User: The target is a Knr4/Smi1-like domain-containing protein from Bacillota: MNIEFESSFKPIKSQEVETFEETYNITFPNDYKNFLLYHNGGKTIRRRFETQDKTITTSIMLFLPLSKETENNLENYYKKYTIEKIIPSNFLPIGVDPADSLICLSINGKDQGIVYFCDMDYFEEDNELKQEFIKFVSPSFSEFVNSLFLPD

The starting design is a 71-residue minibinder: MKFDVEKIKKFLKKLSGEELEEFFKELKEFYKSNKEKITDDQFEEIKEEILMLLQDKGYTYEEIKEVIRRY

Predicted starting complex, target first:
Amino acid sequence: MNIEFESSFKPIKSQEVETFEETYNITFPNDYKNFLLYHNGGKTIRRRFETQDKTITTSIMLFLPLSKETENNLENYYKKYTIEKIIPSNFLPIGVDPADSLICLSINGKDQGIVYFCDMDYFEEDNELKQEFIKFVSPSFSEFVNSLFLPD
Amino acid sequence: MKFDVEKIKKFLKKLSGEELEEFFKELKEFYKSNKEKITDDQFEEIKEEILMLLQDKGYTYEEIKEVIRRY
């Protein structure tokens, strides 16, 4: 997985990822874990993507870091959205678009490894985001990253 | 792009906290409906300026998150 970063957060080691996994009793897909060890979140040069159904084109403006350097981090988003049951329990938020919608990675179940876009404009009307606002993006994290293209 | 981000940022500096919240609401609605007229990067840059200005006016982190999320 080869992608150029404009910026990234303080590097982490596998122990820090393992601590997170233990704390929340989850297991990251290997391609995503390797990505975090390569660059701990941040901003990439290629960042635009399109949902599979082509209804949404947007950007991952930030890959969420495993870090205390920012409030926009993996732990805060996992707690805010997944633990609070706003999005499906098997989703890990891994990034945000300009309008603060979520790019999520399924970490468990039949769809493990699939990347989705969650349109969060509709979260306030329901305690839980309805399926119609969850769009398929990519069959894996690696394919998601490889498919990212340059901004306009 | 004819949209002048720097001119907008200068205008934003004149606004009150409430006016900044309302501007963000209108801008977000415009961005989501008019992706061809304002790029993801341009919207992000204007949003970041609004967030910084709200912080300067004494908004707490939680108040700023609510403004962003609400709209």

Where do they meet?

Reply: Binder helices 2 and 3 lie against target P98 and A99 and the T57 to S59 stretch of a strand. The site has acidic residues, D100, D119 and D121, and basic ones, R47 and R48. Binder helix 4 and the tail reach toward target E71 and K80. All structures and outcomes here are computed predictions, not measurements.

User: What does K28->I do?

Reply: K28, in binder helix 2, forms a salt bridge with target D121, rests against A99 and hydrogen bonds to its backbone. Predicted affinity decreases. The mutant has no reliable placement, but isoleucine can make neither polar interaction, which may explain the loss.

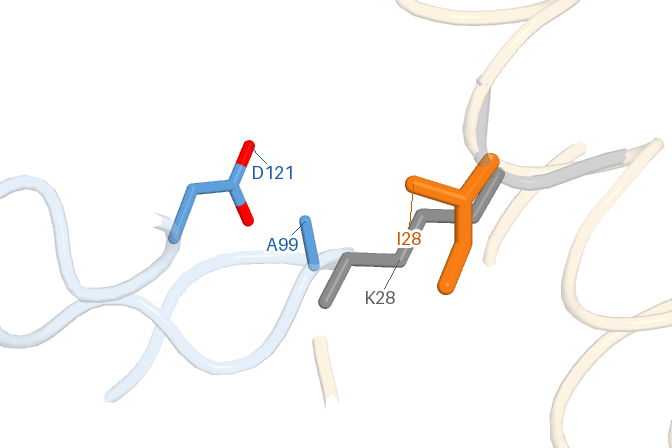
K28->I overlaid on the parent pose near target A99 and D121, with the old side chain gray, the new one orange and target residues blue. The close-ups each come from a single predicted structure, whose polar contacts are dashed; the text follows the consensus of the predictions, so the two can differ.

User: And K35->V + R69->M?

Reply: Both are loop positions. K35 hydrogen bonds to the backbone of target T57, and R69 lies against the like-charged target K80. The pair is predicted to impair binding. Its pose is uncertain; losing the hydrogen bond might outweigh any relief from repulsion.

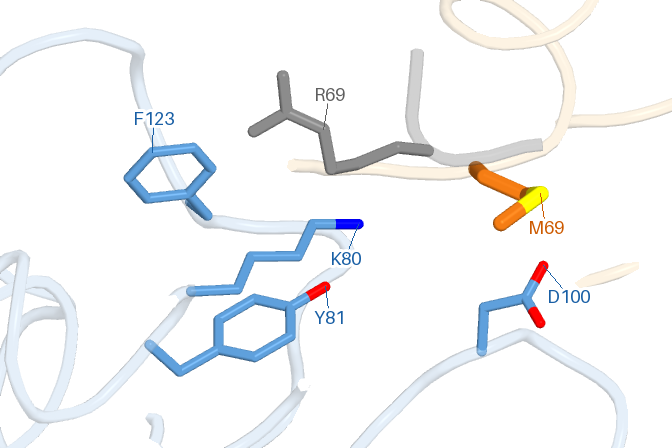
R69->M near target K80, Y81, D100 and F123.

User: What about K28->N + R69->W?

Reply: This replaces the lysine at target A99 and D121 and the arginine beside target K80. It is predicted to be damaging, with no dependable pose. Short, neutral asparagine cannot keep the salt bridge, though the bulky tryptophan could also be responsible.

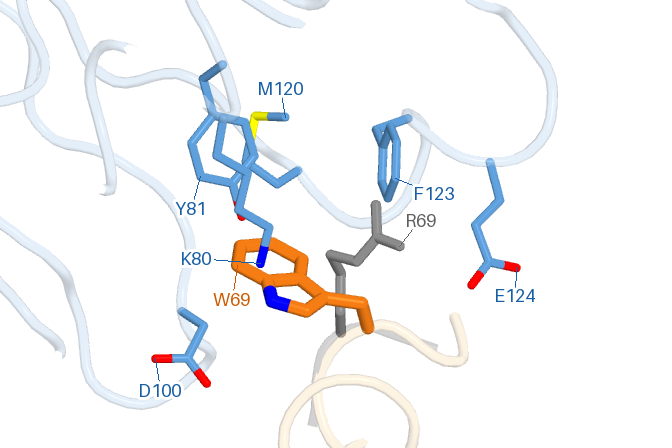
R69->W overlaid near target K80, Y81 and F123.

User: How does K35->E + D40->H fare?

Reply: K35 bonds to target T57. D40, in helix 3, pairs with target R48, hydrogen bonds to S59 and touches T58 and P98. Predicted affinity decreases. The new contacts are unclear, but removing both a hydrogen bond donor and a well-connected carboxylate is a plausible cause.

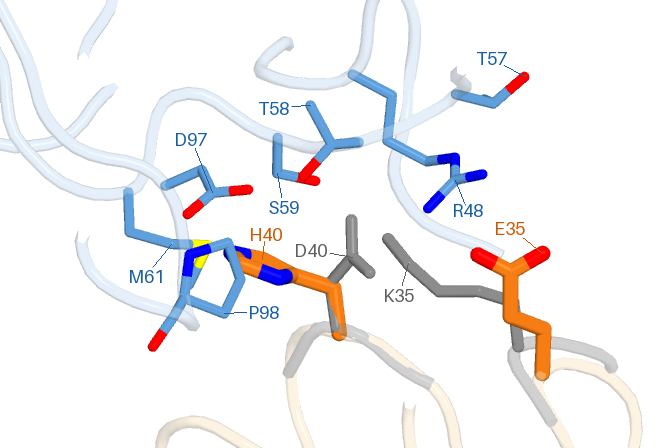
K35->E + D40->H overlaid near target R48, T57 and S59.

User: What happens with R69->K?

Reply: R69 still sits against target K80. This substitution is predicted to improve binding, and the mutant becomes the parent sequence. K69 has no lasting target contact, and binder I68 loses its contact with target D100. Lysine keeps the charge, so the benefit may come from a shorter side chain staying clear of K80.

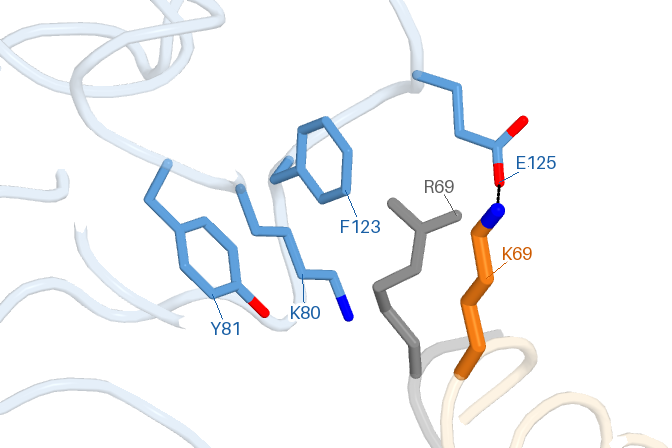
R69->K near target K80, Y81 and F123.

User: And D41->E?

Reply: D41, in helix 3, forms a salt bridge with target R47 and touches P151. Predicted affinity decreases sharply, and the mutant cannot be placed reliably. Since the charge is unchanged, the extra methylene may spoil the fit.

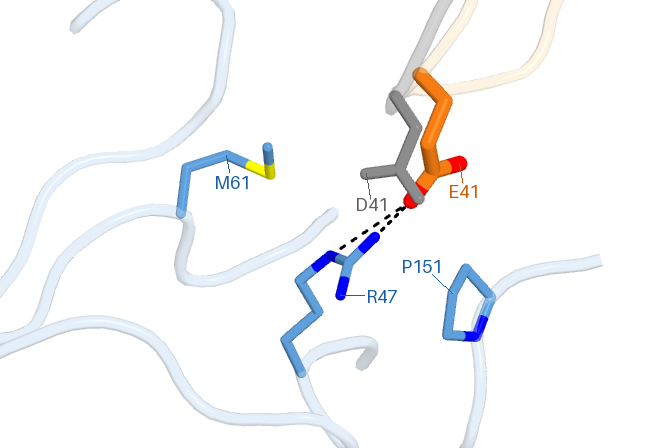
D41->E near target R47, M61 and P151.

User: What of K35->H + E44->W?

Reply: K35 bonds to the target T57 backbone, while E44, in helix 3, leans on target M61. The combination is predicted to be very damaging. No trustworthy pose emerges; tryptophan may crowd the interface, or histidine may miss the backbone bond.

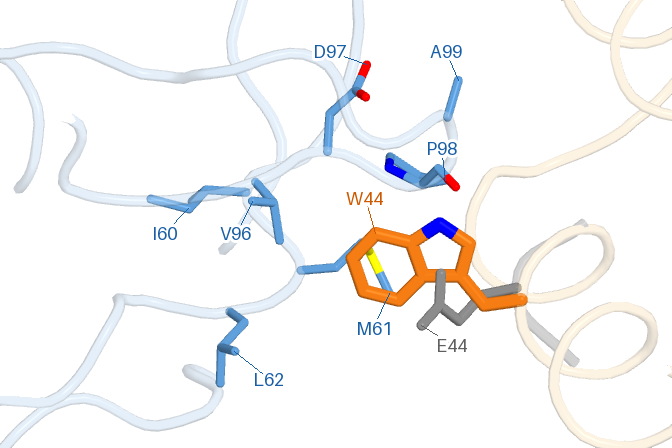
E44->W overlaid near target M61, D97 and P98.

User: How about K32->H + D40->P?

Reply: K32, in helix 2, bridges target D119 and D121, and D40 engages target R48 and S59. This is predicted to impair binding severely, leaving the pose unresolved. Both substitutions probably sacrifice salt bridges, and proline also lacks a side chain able to hydrogen bond.

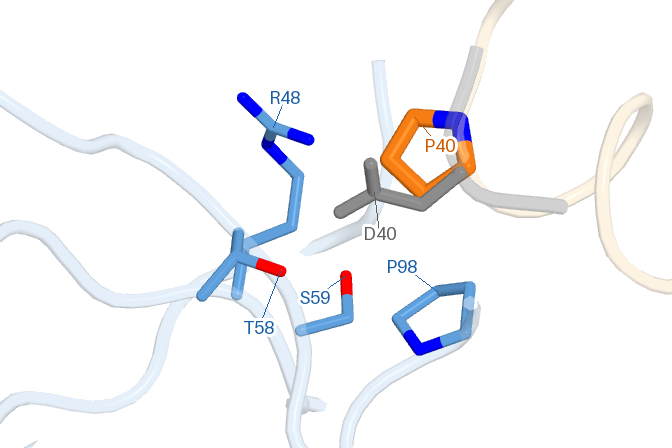
D40->P overlaid near target R48, T58, S59 and P98.

User: And K28->M + D40->Q?

Reply: K28 pairs with target D121, and D40 with target R48. There is a large decrease in predicted affinity. The geometry is uncertain, but both replacements are neutral, suggesting that at least one of those charges matters.

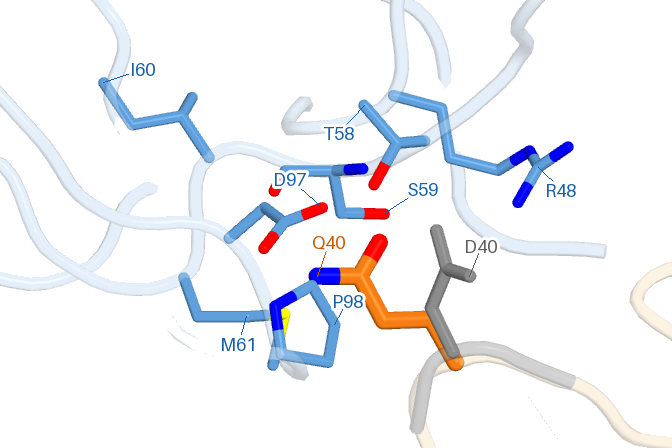
D40->Q overlaid near target R48, S59 and M61.

User: What does K32->E do?

Reply: K32 pairs with the carboxylates of target D119 and D121. Reversing its charge is predicted to be highly damaging. Repulsion from those aspartates is the likely reason, although no reliable pose shows it.

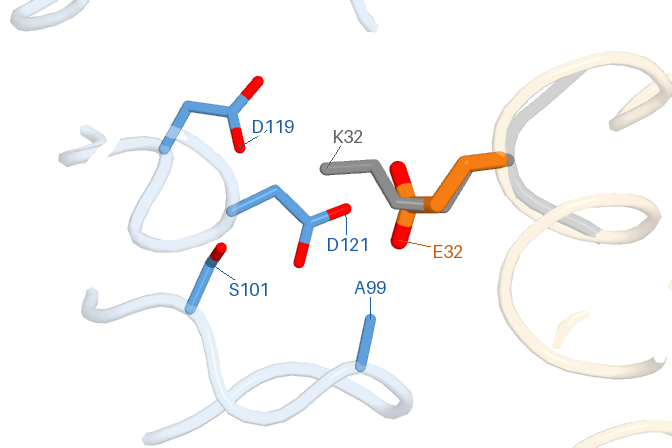
K32->E overlaid near target D119 and D121.

User: What about E29->R + K69->G?

Reply: Neither E29, in helix 2, nor K69 holds a steady target contact. Predicted affinity increases greatly, making this the parent sequence. The binder shifts: R29 rests against target Y122, and G69 grazes D100. Binder Y31 gains a hydrogen bond to target R48 and contact with T58, while binder K28 settles against D121. Binder K35 loses its bond to target T57, and D40 loses target T58 and the S59 backbone.

A positive charge probably suits the acidic region around Y122, and glycine may loosen the tail, but their contributions cannot be separated.

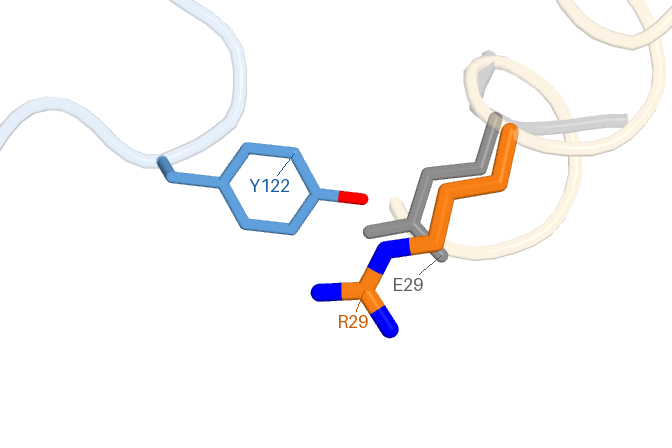
E29->R beside target Y122, with the old binder overlaid on the new pose.

User: How does I68->R + Y71->R fare?

Reply: I68, in helix 4, and the terminal Y71 have no persistent target partners. The pair is predicted to impair binding strongly. The mutant has no settled pose, and the contacts do not explain the loss.

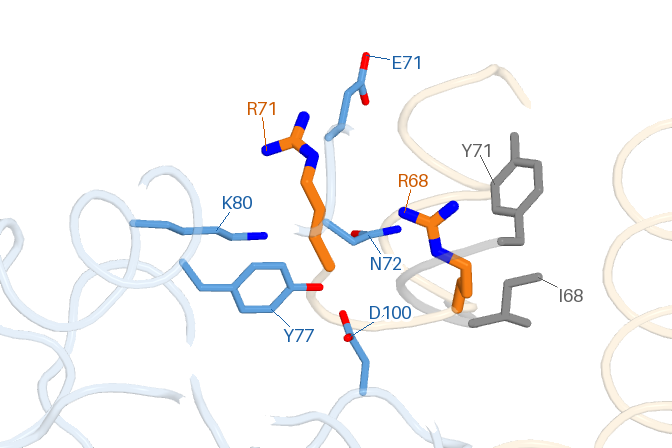
I68->R + Y71->R overlaid near target E71, N72, K80 and D100.

User: And K28->R + N34->V?

Reply: K28 touches target A99 and pairs with D121. Loop residue N34 hydrogen bonds to target R48 and touches T57. Predicted affinity decreases steeply, with no reliable placement. Valine cannot keep that side-chain bond, and arginine's broader tip may fit poorly; either could be the cause.

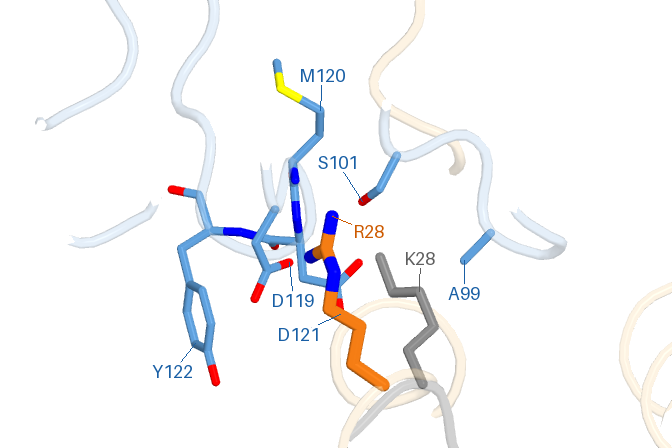
K28->R overlaid near target A99, D119 and D121.

User: What happens with K32->Y?

Reply: In the shifted pose, K32 bridges target D97 and D121, touches I56 and F117, and shares a backbone hydrogen bond with T57. The substitution is predicted to be very damaging. Its contacts are unresolved; the lost salt bridges may go uncompensated in this mutant.

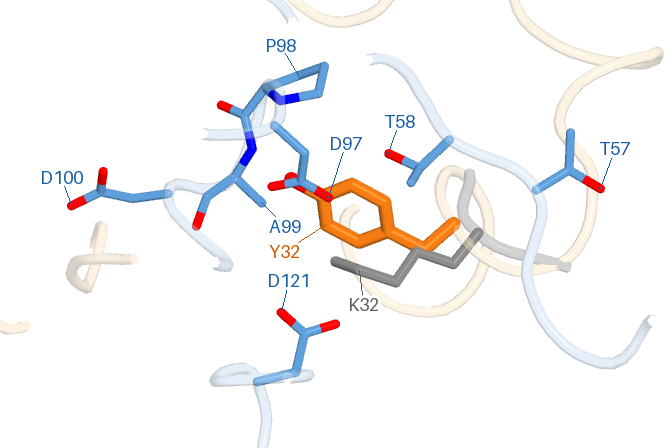
K32->Y overlaid near target T57, D97 and D121.

User: And I68->R alone?

Reply: I68 has no steady hold on the target. Predicted affinity decreases greatly and the pose is uncertain, so Y71->R is not needed for such a loss. Isoleucine may support the binder's own fold, though the interface contacts cannot show that.

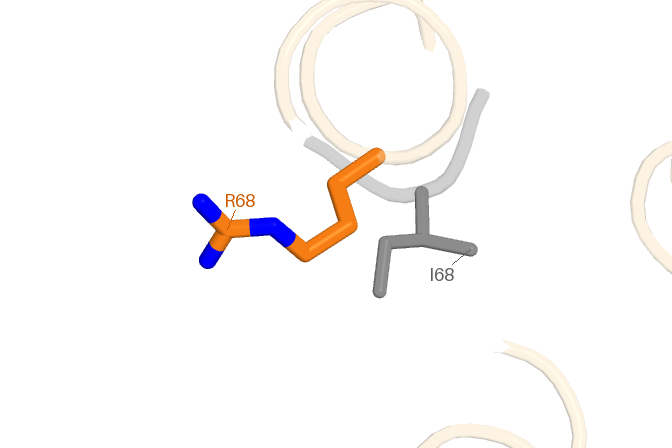
I68->R overlaid on the parent pose, with no target residue close enough to draw.

User: What about K2->G + K32->Y?

Reply: K2, in the opening loop, has no lasting target contact, and K32 bridges target D97 and D121. Together the substitutions are predicted to be advantageous, and this becomes the parent sequence. Y32 nestles among target I56, T58, D97 and F117, hydrogen bonds to D97 and S101, and keeps the T57 backbone bond. Binder R29 gains salt bridges to target D119 and D121 and a hydrogen bond to Y122.

Tyrosine seems to suit this partly hydrophobic, partly polar pocket while R29 takes over the charge pairing. Yet K32->Y alone is predicted to be very damaging, so K2->G makes the difference. G2 has no steady target contact to explain why.

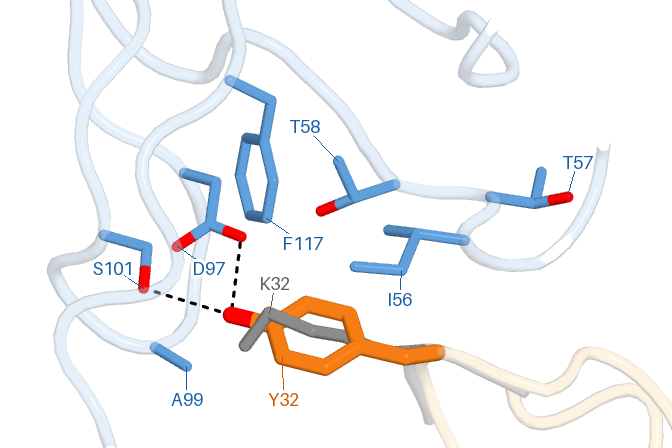
K32->Y among target I56, T58, D97, S101 and F117.

User: How about E44->L + Y71->R?

Reply: E44 brushes target M61 and P98, and Y71 lightly meets target N72. The mutant is predicted to impair binding severely. It cannot be placed with confidence, and such faint contacts do not account for the loss.

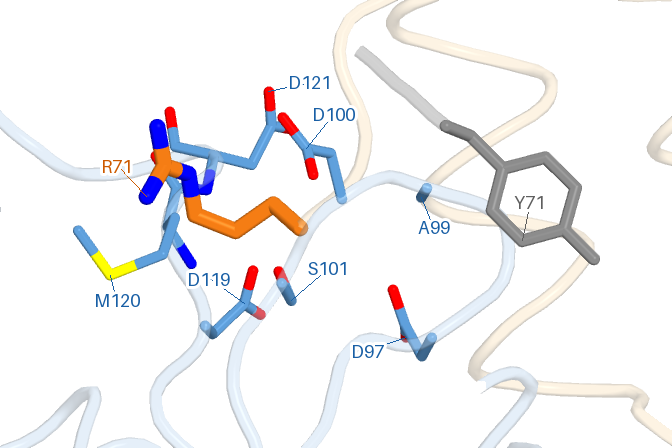
Y71->R overlaid near target D100, D119 and D121.

User: And S33->K + Y71->R?

Reply: S33, in helix 2, just reaches target T55, as Y71 does target N72. Predicted affinity decreases. K33 still skims T55, while R71 now grazes target Y122 and F123. Binder R29 loses its hold on Y122, and binder N34 its bond to target R48. R71 may disturb R29, but neither substitution is tested alone.

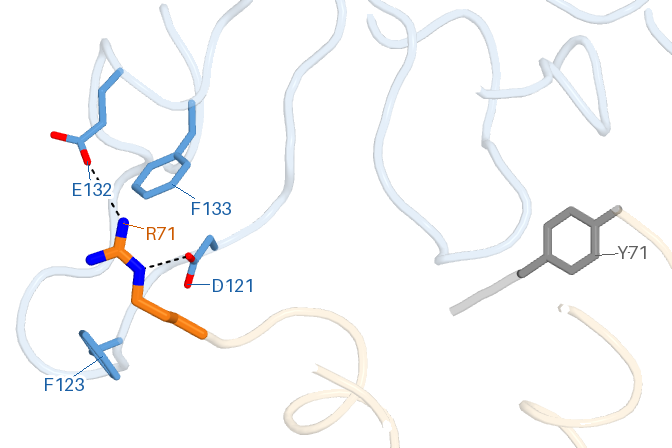
Y71->R near target D121, F123 and E132, with the old binder overlaid on the new pose.

User: Which design comes out best?

Reply: The one carrying K2->G + E29->R + K32->Y + R69->G: MGFDVEKIKKFLKKLSGEELEEFFKELKRFYYSNKEKITDDQFEEIKEEILMLLQDKGYTYEEIKEVIGRY

Its predicted affinity is far above that of the starting design, and its interface is modelled with confidence.

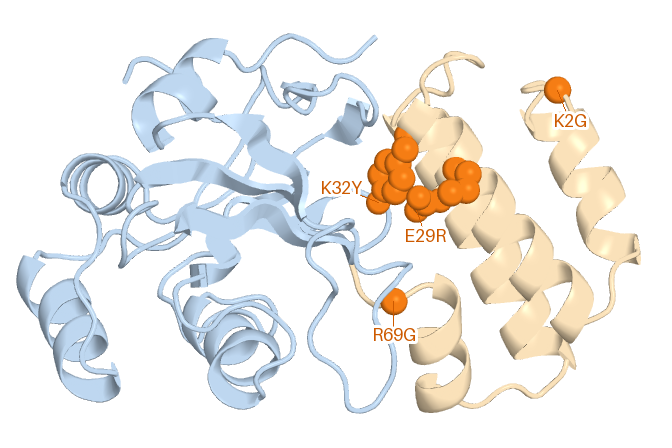
The final complex, with the target pale blue, the binder pale orange and side chains that differ from the start as orange spheres.

User: What does this target want from a binder?

Reply: The predictions favor positive side chains facing the target's acidic loop, with binder K28 at D121 and R29 at D119, D121 and Y122. They favor aspartate at binder position 40, pairing with target R47 and R48 and bonding to S59. Aromatic residues cover the surface between: binder Y31 and F43 lie on target P98, and Y32 sits by target I56 and F117, though it is favored only alongside G2. Binder N34 and K47 add hydrogen bonds to target R48 and the P98 backbone, respectively. At position 69, lysine is preferred to arginine, and glycine does well together with R29.

The predictions argue against isoleucine at 28, negative charge at 32, a longer acid at 41 and arginine at 68, each in the parent sequence where it is tried. Mutants replacing D40, E44 or Y71 also lose predicted affinity, but always with a second substitution, so those cautions are less certain.